# Side-chain changes in a minibinder against a peptidyl-prolyl cis-trans isomerase

The target is a peptidyl-prolyl cis-trans isomerase.

Target sequence: MEPFTFLLASAFFATSAHAALPAAEVVATTATVVATSAARKVETLPSGVRVQHTFKGAGAHPTASDTVKVHYRGTLPDGSEFDSSHRRGKPIALPLSRVVKCWTDGVQTMQVGGKATLTCPSDTAYGQRGVPGSIPPNSVLKFDIELLSIGSDQ

Starting binder sequence: MGELLEELYELLEAFIAAEGRENPEEAFAITKKGMLFMAGMIGFDAPDPEERRADRRAFYEIMLDQLDEAVEEDPSLEPFRERIDAIRRRVR

Predicted complex (target, then binder):
Amino acid sequence: MEPFTFLLASAFFATSAHAALPAAEVVATTATVVATSAARKVETLPSGVRVQHTFKGAGAHPTASDTVKVHYRGTLPDGSEFDSSHRRGKPIALPLSRVVKCWTDGVQTMQVGGKATLTCPSDTAYGQRGVPGSIPPNSVLKFDIELLSIGSDQ
Amino acid sequence: MGELLEELYELLEAFIAAEGRENPEEAFAITKKGMLFMAGMIGFDAPDPEERRADRRAFYEIMLDQLDEAVEEDPSLEPFRERIDAIRRRVR
Repeated sequence: MEPFTFLLASAFFATSAHAALPAAEVVATTATVVATSAARKVETLPSGVRVQHTFKGAGAHPTASDTVKVHYRGTLPDGSEFDSSHRRGKPIALPLSRVVKCWTDGVQTMQVGGKATLTCPSDTAYGQRGVPGSIPPNSVLKFDIELLSIGSDQ
Repeated sequence: MGELLEELYELLEAFIAAEGRENPEEAFAITKKGMLFMAGMIGFDAPDPEERRADRRAFYEIMLDQLDEAVEEDPSLEPFRERIDAIRRRVR
């Protein structure tokens, strides 16, 4: 039973007509701006690869000579998925020195535990040849990558 | 020509059939497509012959390691270890 708040409500009514801007709207607006700014930050590498970090992580950055363990999802420009480690149910360990340049360059900007979307110009991915029957020539590709570990054999 | 690759595909098909998946033909098709993309990712057809040889070795090692990991998780697949080892010995 809380009848005693009516006195505070009366003073609240007297001031809320003009000063009761909803704090929830201010907080929601602030949260929206922060989320929008984080989602729009894109790093463009010298190779033309674009990296958008969706979760930064806190671990080390791999080097070009490291083996990395990742989950990934690859999509064509029309948004259709051409490959995914999630569909196979297992991450994969790949030496960064032996993968397409998009991954070699882009994954080095990531930290262990991080997630990023790489946008790959075709000359950093499968190029003019593509992958017959799957990836057309000169395709710009997107990869959603989660960096799980560096140099792990586990 | 890709005799070793054909042996890997045959091993993979038999392996998936033995896993007891609900739709083993679909699972094989999905996995084979993934191997195709991974081959492109690793440079299986790199233009330089020395680089191509090293990249093909890396490709086979990665694929066989995934099969070994699956055998470790499921003892019923242990009979496949000899076939995995046979292909691994031919990787150069």

All structures and binding outcomes here are computed predictions, with no affinity measurements behind them.

## Helix 3 and target Arg98

The first mutant is Ala54Gln, in the binder's third helix. Following this mutation, the complex shows essentially unchanged predicted binding. Alanine only grazes target Arg98, and glutamine does no more, despite its longer reach and its ability to form hydrogen bonds. The starting sequence remains the best design so far.

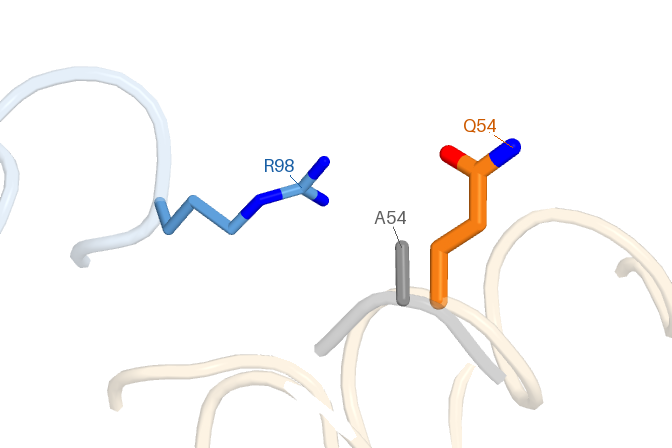
Ala54Gln near target Arg98, with the old side chain in gray, the new one in orange and the target in blue. Each close-up shows one of several predicted models, with close polar atoms joined by dashes; the text follows the consensus of the predictions, so the two can differ.

If Asp55Glu is introduced one position along, binding is predicted to weaken. Binder Asp55 forms a salt bridge with target Arg98, whereas the glutamate mutant cannot be placed reliably on the target. The charge is the same, so the likely problem is geometry: an extra methylene moves the carboxylate and makes it more mobile. Asp55 stays.

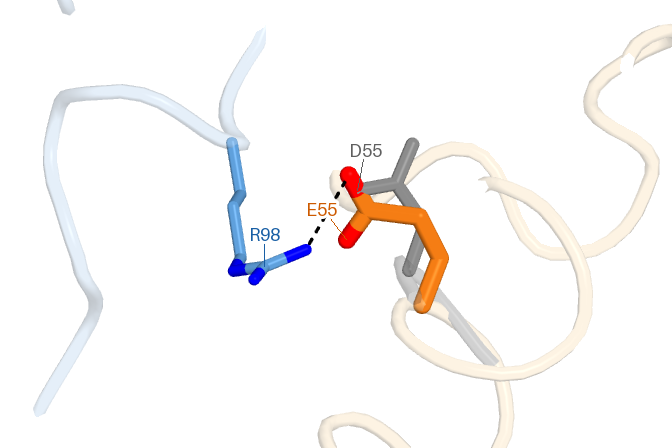
Asp55Glu beside target Arg98.

## Helix 2 and the surrounding contact face

According to the prediction, the Gly40Ile mutant binds worse than the best design so far. Gly40, in binder helix 2, lies just within reach of target Val100 and Tyr126. With isoleucine there, the docking becomes uncertain. The helix may run too close to the target to accommodate a branched side chain, and glycine is retained.

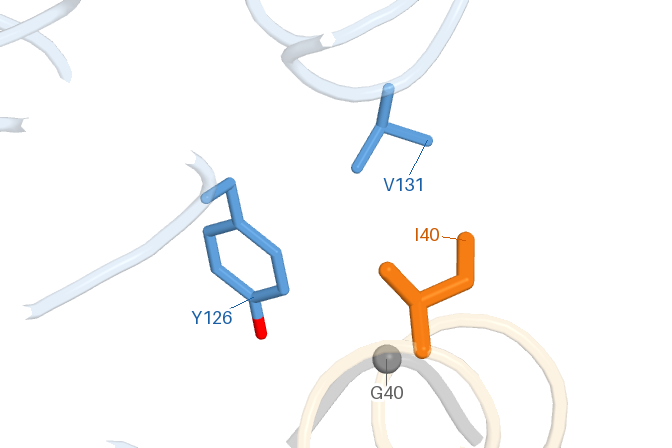
Gly40Ile with target Tyr126 and Val131.

Following Gly43Gln, in the loop after helix 2, the modelled complex shows impaired binding. Binder Gly43 has no lasting contact with the target, and the mutant gives no dependable arrangement to inspect, so contacts do not explain the loss. Glycine readily adopts backbone angles that other residues resist, which may matter where this helix ends.

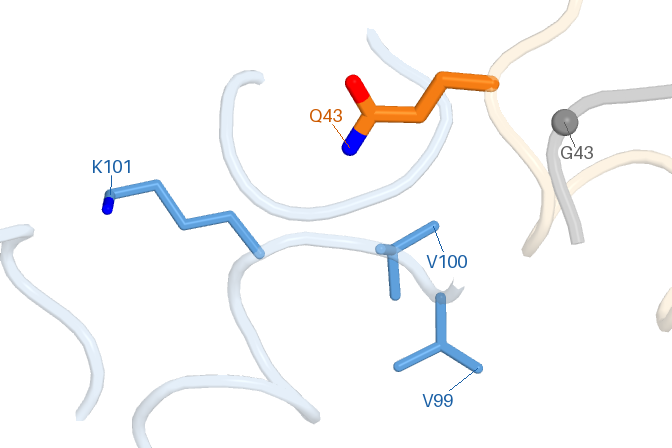
Gly43Gln with target Val99, Val100 and Lys101.

If Ile30Leu is made in helix 2, binding is expected to weaken. Binder Ile30 rests against target Arg87, whose side chain offers a hydrocarbon stem as well as a charge. The leucine mutant has no well-defined binding mode. Since the two residues are isomers, the result suggests that shape matters here and hydrophobicity alone is not enough.

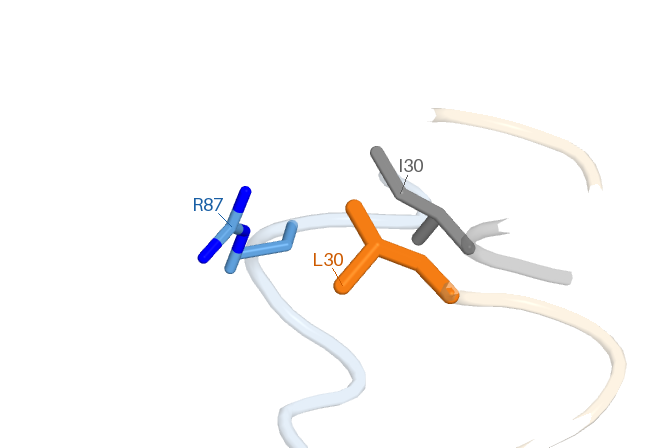
Ile30Leu next to target Arg87.

The prediction has Gln66Met, in helix 3, binding worse than the best design so far. Binder Gln66 lies against target Ile92, and the methionine mutant cannot be positioned with confidence. Methionine would ordinarily suit an isoleucine neighbor, so the polar amide may contribute something that this contact does not reveal.

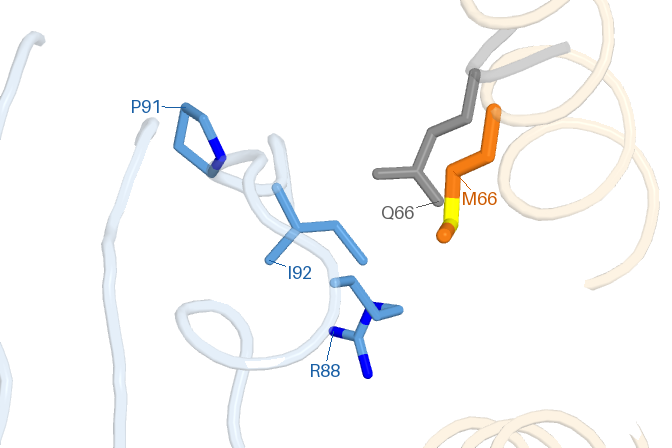
Gln66Met with target Arg88, Pro91 and Ile92.

Following the paired mutations Ile30Trp and Gln66Ile, predicted binding is severely impaired. The original residues touch target Arg87 and Ile92, respectively, and no trustworthy complex emerges once both are replaced. A bulky indole could be hard to fit at position 30, while isoleucine removes the amide at 66 and adds a branch near the backbone. Their effects cannot be separated, and neither is kept.

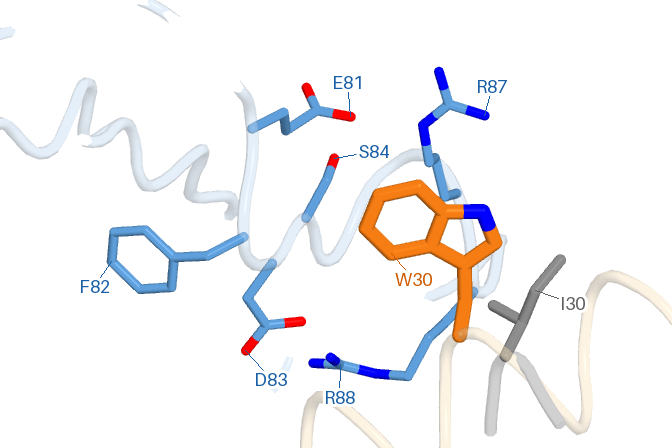
Ile30Trp among target Glu81, Asp83, Arg87 and Arg88.

If Ile42Lys in helix 2 and Glu69Tyr in helix 3 are introduced together, binding is predicted to weaken. Binder Ile42 brushes target Leu94 and Arg98, while Glu69 has no consistent partner in this design. The double mutant's placement is unresolved. A positive charge beside a leucine and an arginine is plausibly unfavorable, but the tyrosine could also be responsible.

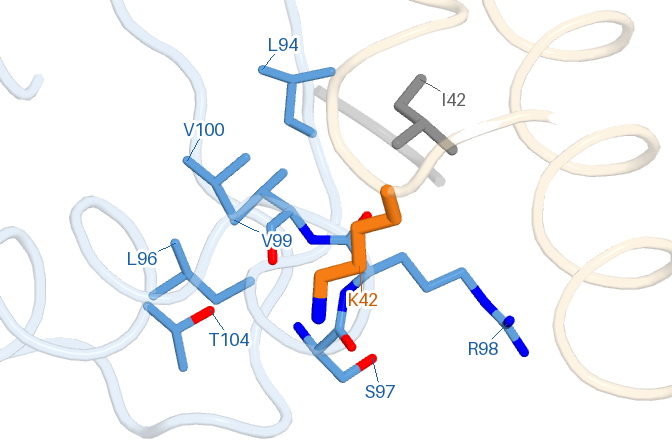
Ile42Lys, laid onto the earlier design's pose, with target Leu94, Arg98 and Val99.

According to the prediction, Ala54Glu in helix 3 binds far worse than the best design so far, which is still the starting sequence. Alanine's light touch on target Arg98 gives way to a complex too uncertain to interpret. Glutamine is tolerated here and is similar in size, which points to the charge. Perhaps a carboxylate next to binder Asp55 disturbs that residue's pairing with the arginine.

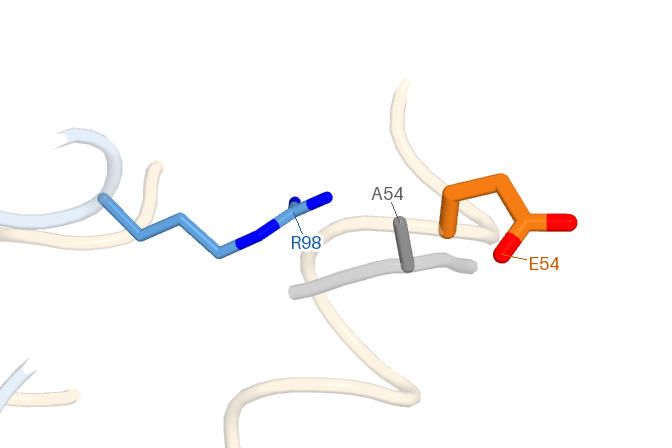
Ala54Glu near target Arg98.

Following Phe37Val, in helix 2, the complex shows improved predicted binding. Valine keeps phenylalanine's contacts with target Phe82, Asp83 and Ile135, along with the backbone hydrogen bond to target Tyr126. The binder shifts, however, and its Ile30 leaves target Arg87. A smaller hydrophobic side chain may let the helix settle more comfortably against the same patch. Val37 is carried forward.

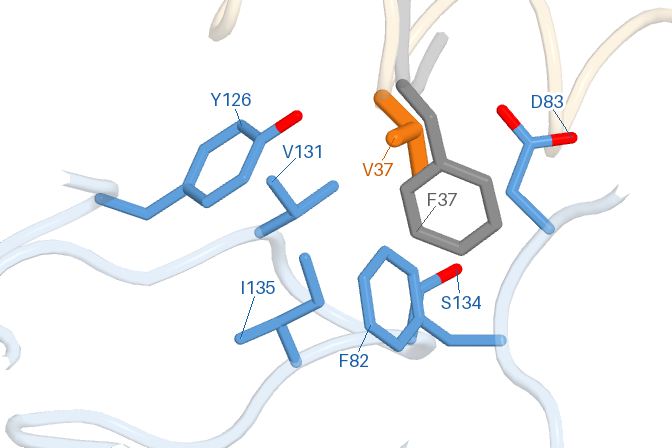
Phe37Val with target Phe82, Asp83, Tyr126 and Ile135.

If Ala54Val is added to this new background, binding is expected to weaken. Valine makes fuller contact with target Arg98 than alanine does, and binder Ile30 returns to target Arg87. These gains do not explain the outcome, and they show that added contact need not mean a better design. Ala54 stays.

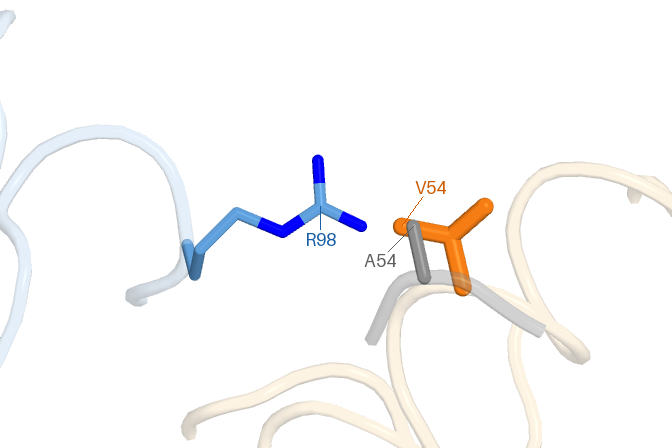
Ala54Val beside target Arg98.

## Around target Lys90 and the Ile92 strand

The Leu12Trp mutant, in helix 1, is predicted to bind better than the best design so far. Neither leucine nor tryptophan holds a persistent contact with the target at this stage, so the interface offers no direct explanation. The larger ring might alter how the binder's own helices fit together. Trp12 joins Val37.

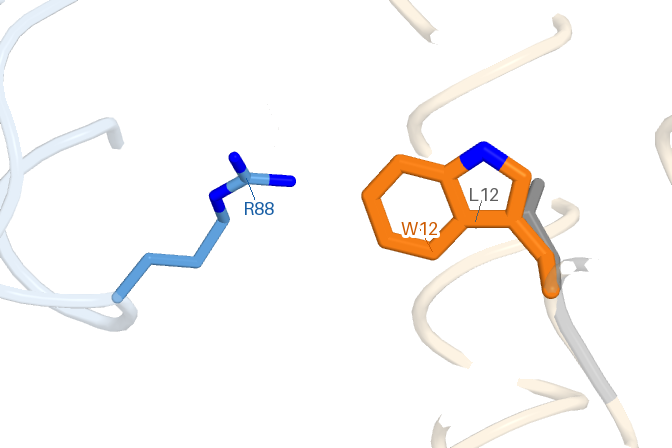
Leu12Trp with target Arg88.

Following Met38Ile, in helix 2, computed binding improves. Methionine touches target Ile92 and Leu94, while the shorter isoleucine reaches only Ile92. Elsewhere, binder Met41 gains contact with target Tyr126, and binder Val37 loses target Ile135. Target Lys90 changes its salt-bridge partner from binder Glu73 to Glu19, and also ends up near the like charge of binder Arg21.

The stiffer, branched side chain may favor a better overall fit, although no single contact can take the credit. Ile38 is kept.

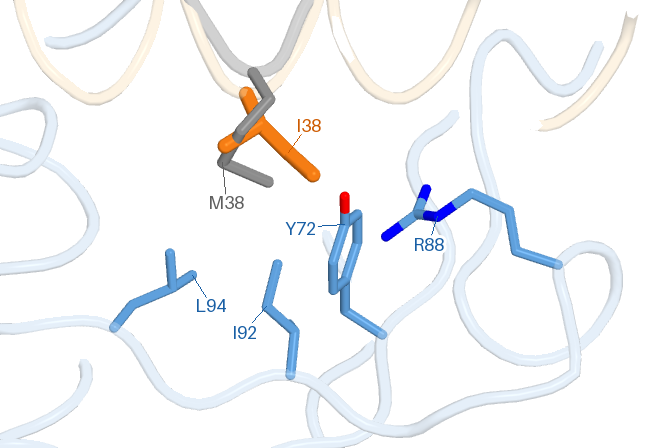
Met38Ile with target Tyr72, Arg88, Ile92 and Leu94.

If Glu69Trp is introduced into helix 3, predicted binding weakens. In the best design so far, binder Glu69 has come to form a salt bridge with target Lys69. Tryptophan lies against that lysine and target Ala93 but cannot supply the opposite charge. The added surface apparently fails to make up for the ion pair, so glutamate stays.

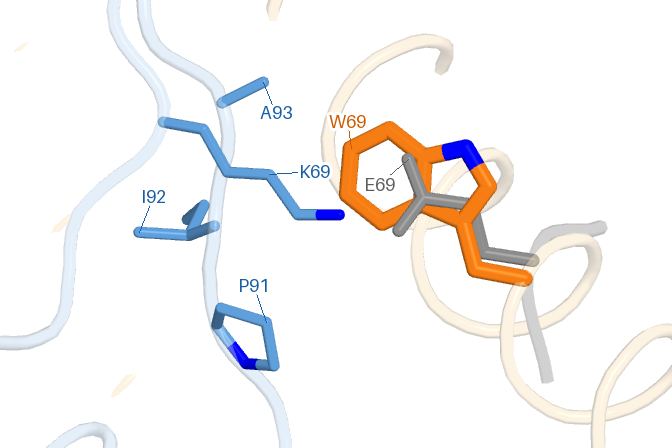
Glu69Trp with target Lys69, Pro91, Ile92 and Ala93.

## The arginine-bearing edges of the site

According to the prediction, Ala54Ile binds about as well as the best design so far. Like alanine, isoleucine only skims target Arg98. Its tolerance argues against bulk or branching as a simple explanation for the valine result, though the two are tested in different backgrounds. Alanine is retained.

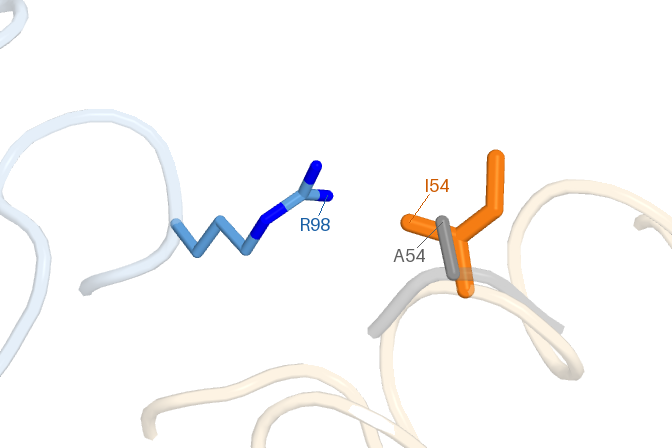
Ala54Ile near target Arg98.

Following Ile30Tyr in helix 2 and Ile62Val in helix 3, the complex shows improved predicted binding. Ile30 touches only target Arg87 in this background. Tyrosine spreads across target Asp83, Arg87 and Arg88, and forms hydrogen bonds with target Glu81 and the backbone of Ser84. At binder position 62, valine keeps target Ile92 and Leu94 but gives up Pro95. Binder Ile42 also loses contact with target Arg98.

A ring tipped with a hydroxyl seems well suited to this polar patch, offering a combination that leucine and tryptophan lack. Still, neither mutation is tested alone, so the gain belongs to the pair, and both are carried forward.

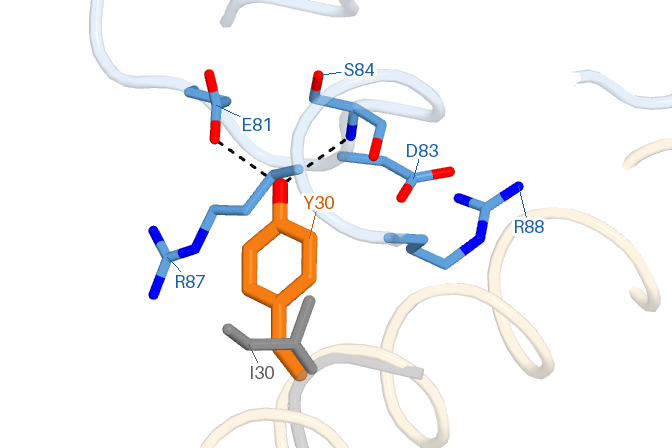
Ile30Tyr with target Glu81, Asp83, Ser84, Arg87 and Arg88.

## Helix 2 beside target Tyr126 and Val131

If Gly40Asp is introduced, binding is predicted to weaken. Glycine makes only glancing contact with target Val100, Tyr126 and Arg129. Aspartate presses against target Tyr126 and Val131, while binder Val37 loses target Asp83 and binder Met41 loses target Phe143. Together with the isoleucine result, this suggests that a side chain here keeps its neighbors from seating properly. Gly40 stays.

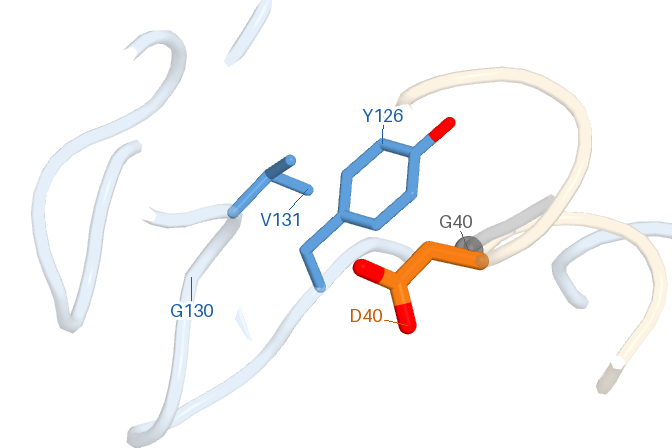
Gly40Asp with target Tyr126, Gly130 and Val131.

The prediction puts Leu36Met roughly level with the best design so far. Both side chains make only marginal contact with target Val131, so exchanging one hydrophobic residue for another seems to matter little at this edge. Leucine is retained.

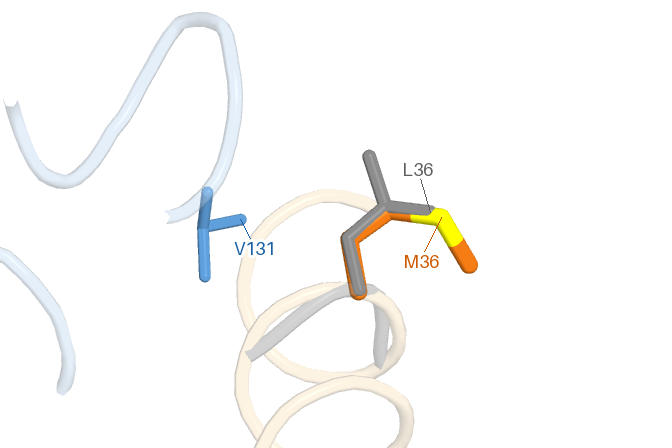
Leu36Met beside target Val131.

## The interface as a whole

The best design overall carries Leu12Trp, Ile30Tyr, Phe37Val, Met38Ile and Ile62Val. It is predicted to bind far better than the starting sequence, and its interface is modelled with confidence.

Final binder sequence: MGELLEELYELWEAFIAAEGRENPEEAFAYTKKGMLVIAGMIGFDAPDPEERRADRRAFYEVMLDQLDEAVEEDPSLEPFRERIDAIRRRVR

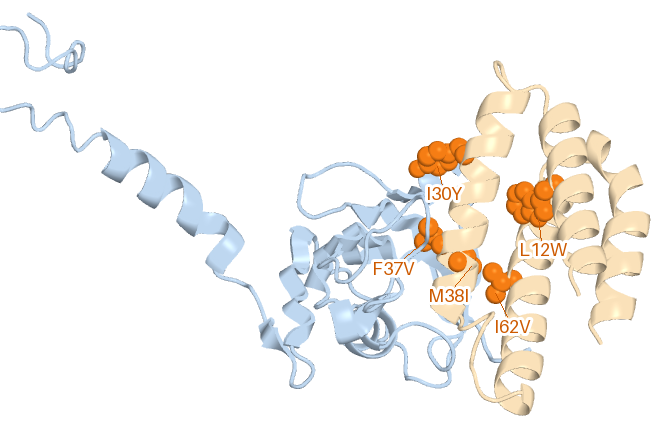
The whole final complex, with the target in pale blue, the binder in pale orange and the side chains that differ from the start as orange spheres.

For this target, the predictions favor a hydrophobic center on binder helix 2. Met41 nestles among target Val99, Val100, Trp103, Tyr126 and Phe143, and shares a backbone hydrogen bond with Val100. It looks like the anchor, although no mutant tests it. Around it, compact branched residues are favored: Val37 against target Phe82 and Asp83, and Ile38, Ile42 and Val62 along the target strand bearing Ile92 and Leu94.

At the rim, the favored design offers polar partners. Binder Tyr30 combines ring contact with hydrogen bonding between target Glu81 and Arg88. Binder Gln66 hydrogen-bonds to the backbone of target Lys90 and Pro91, and Trp12 now rests against that lysine too. Acidic binder residues meet the target's positive charges: Glu19 with Lys90, Glu26 with Arg87, Asp55 with Arg98, and Glu69 with Lys69.

The predictions also favor keeping glycine at binder positions 40 and 43, the short carboxylate at 55, the amide at 66 and the negative charge at 69. They argue against glutamate at 54, and against adding bulk merely to touch more of the target, especially where it costs a salt bridge or disturbs the contacts around Met41.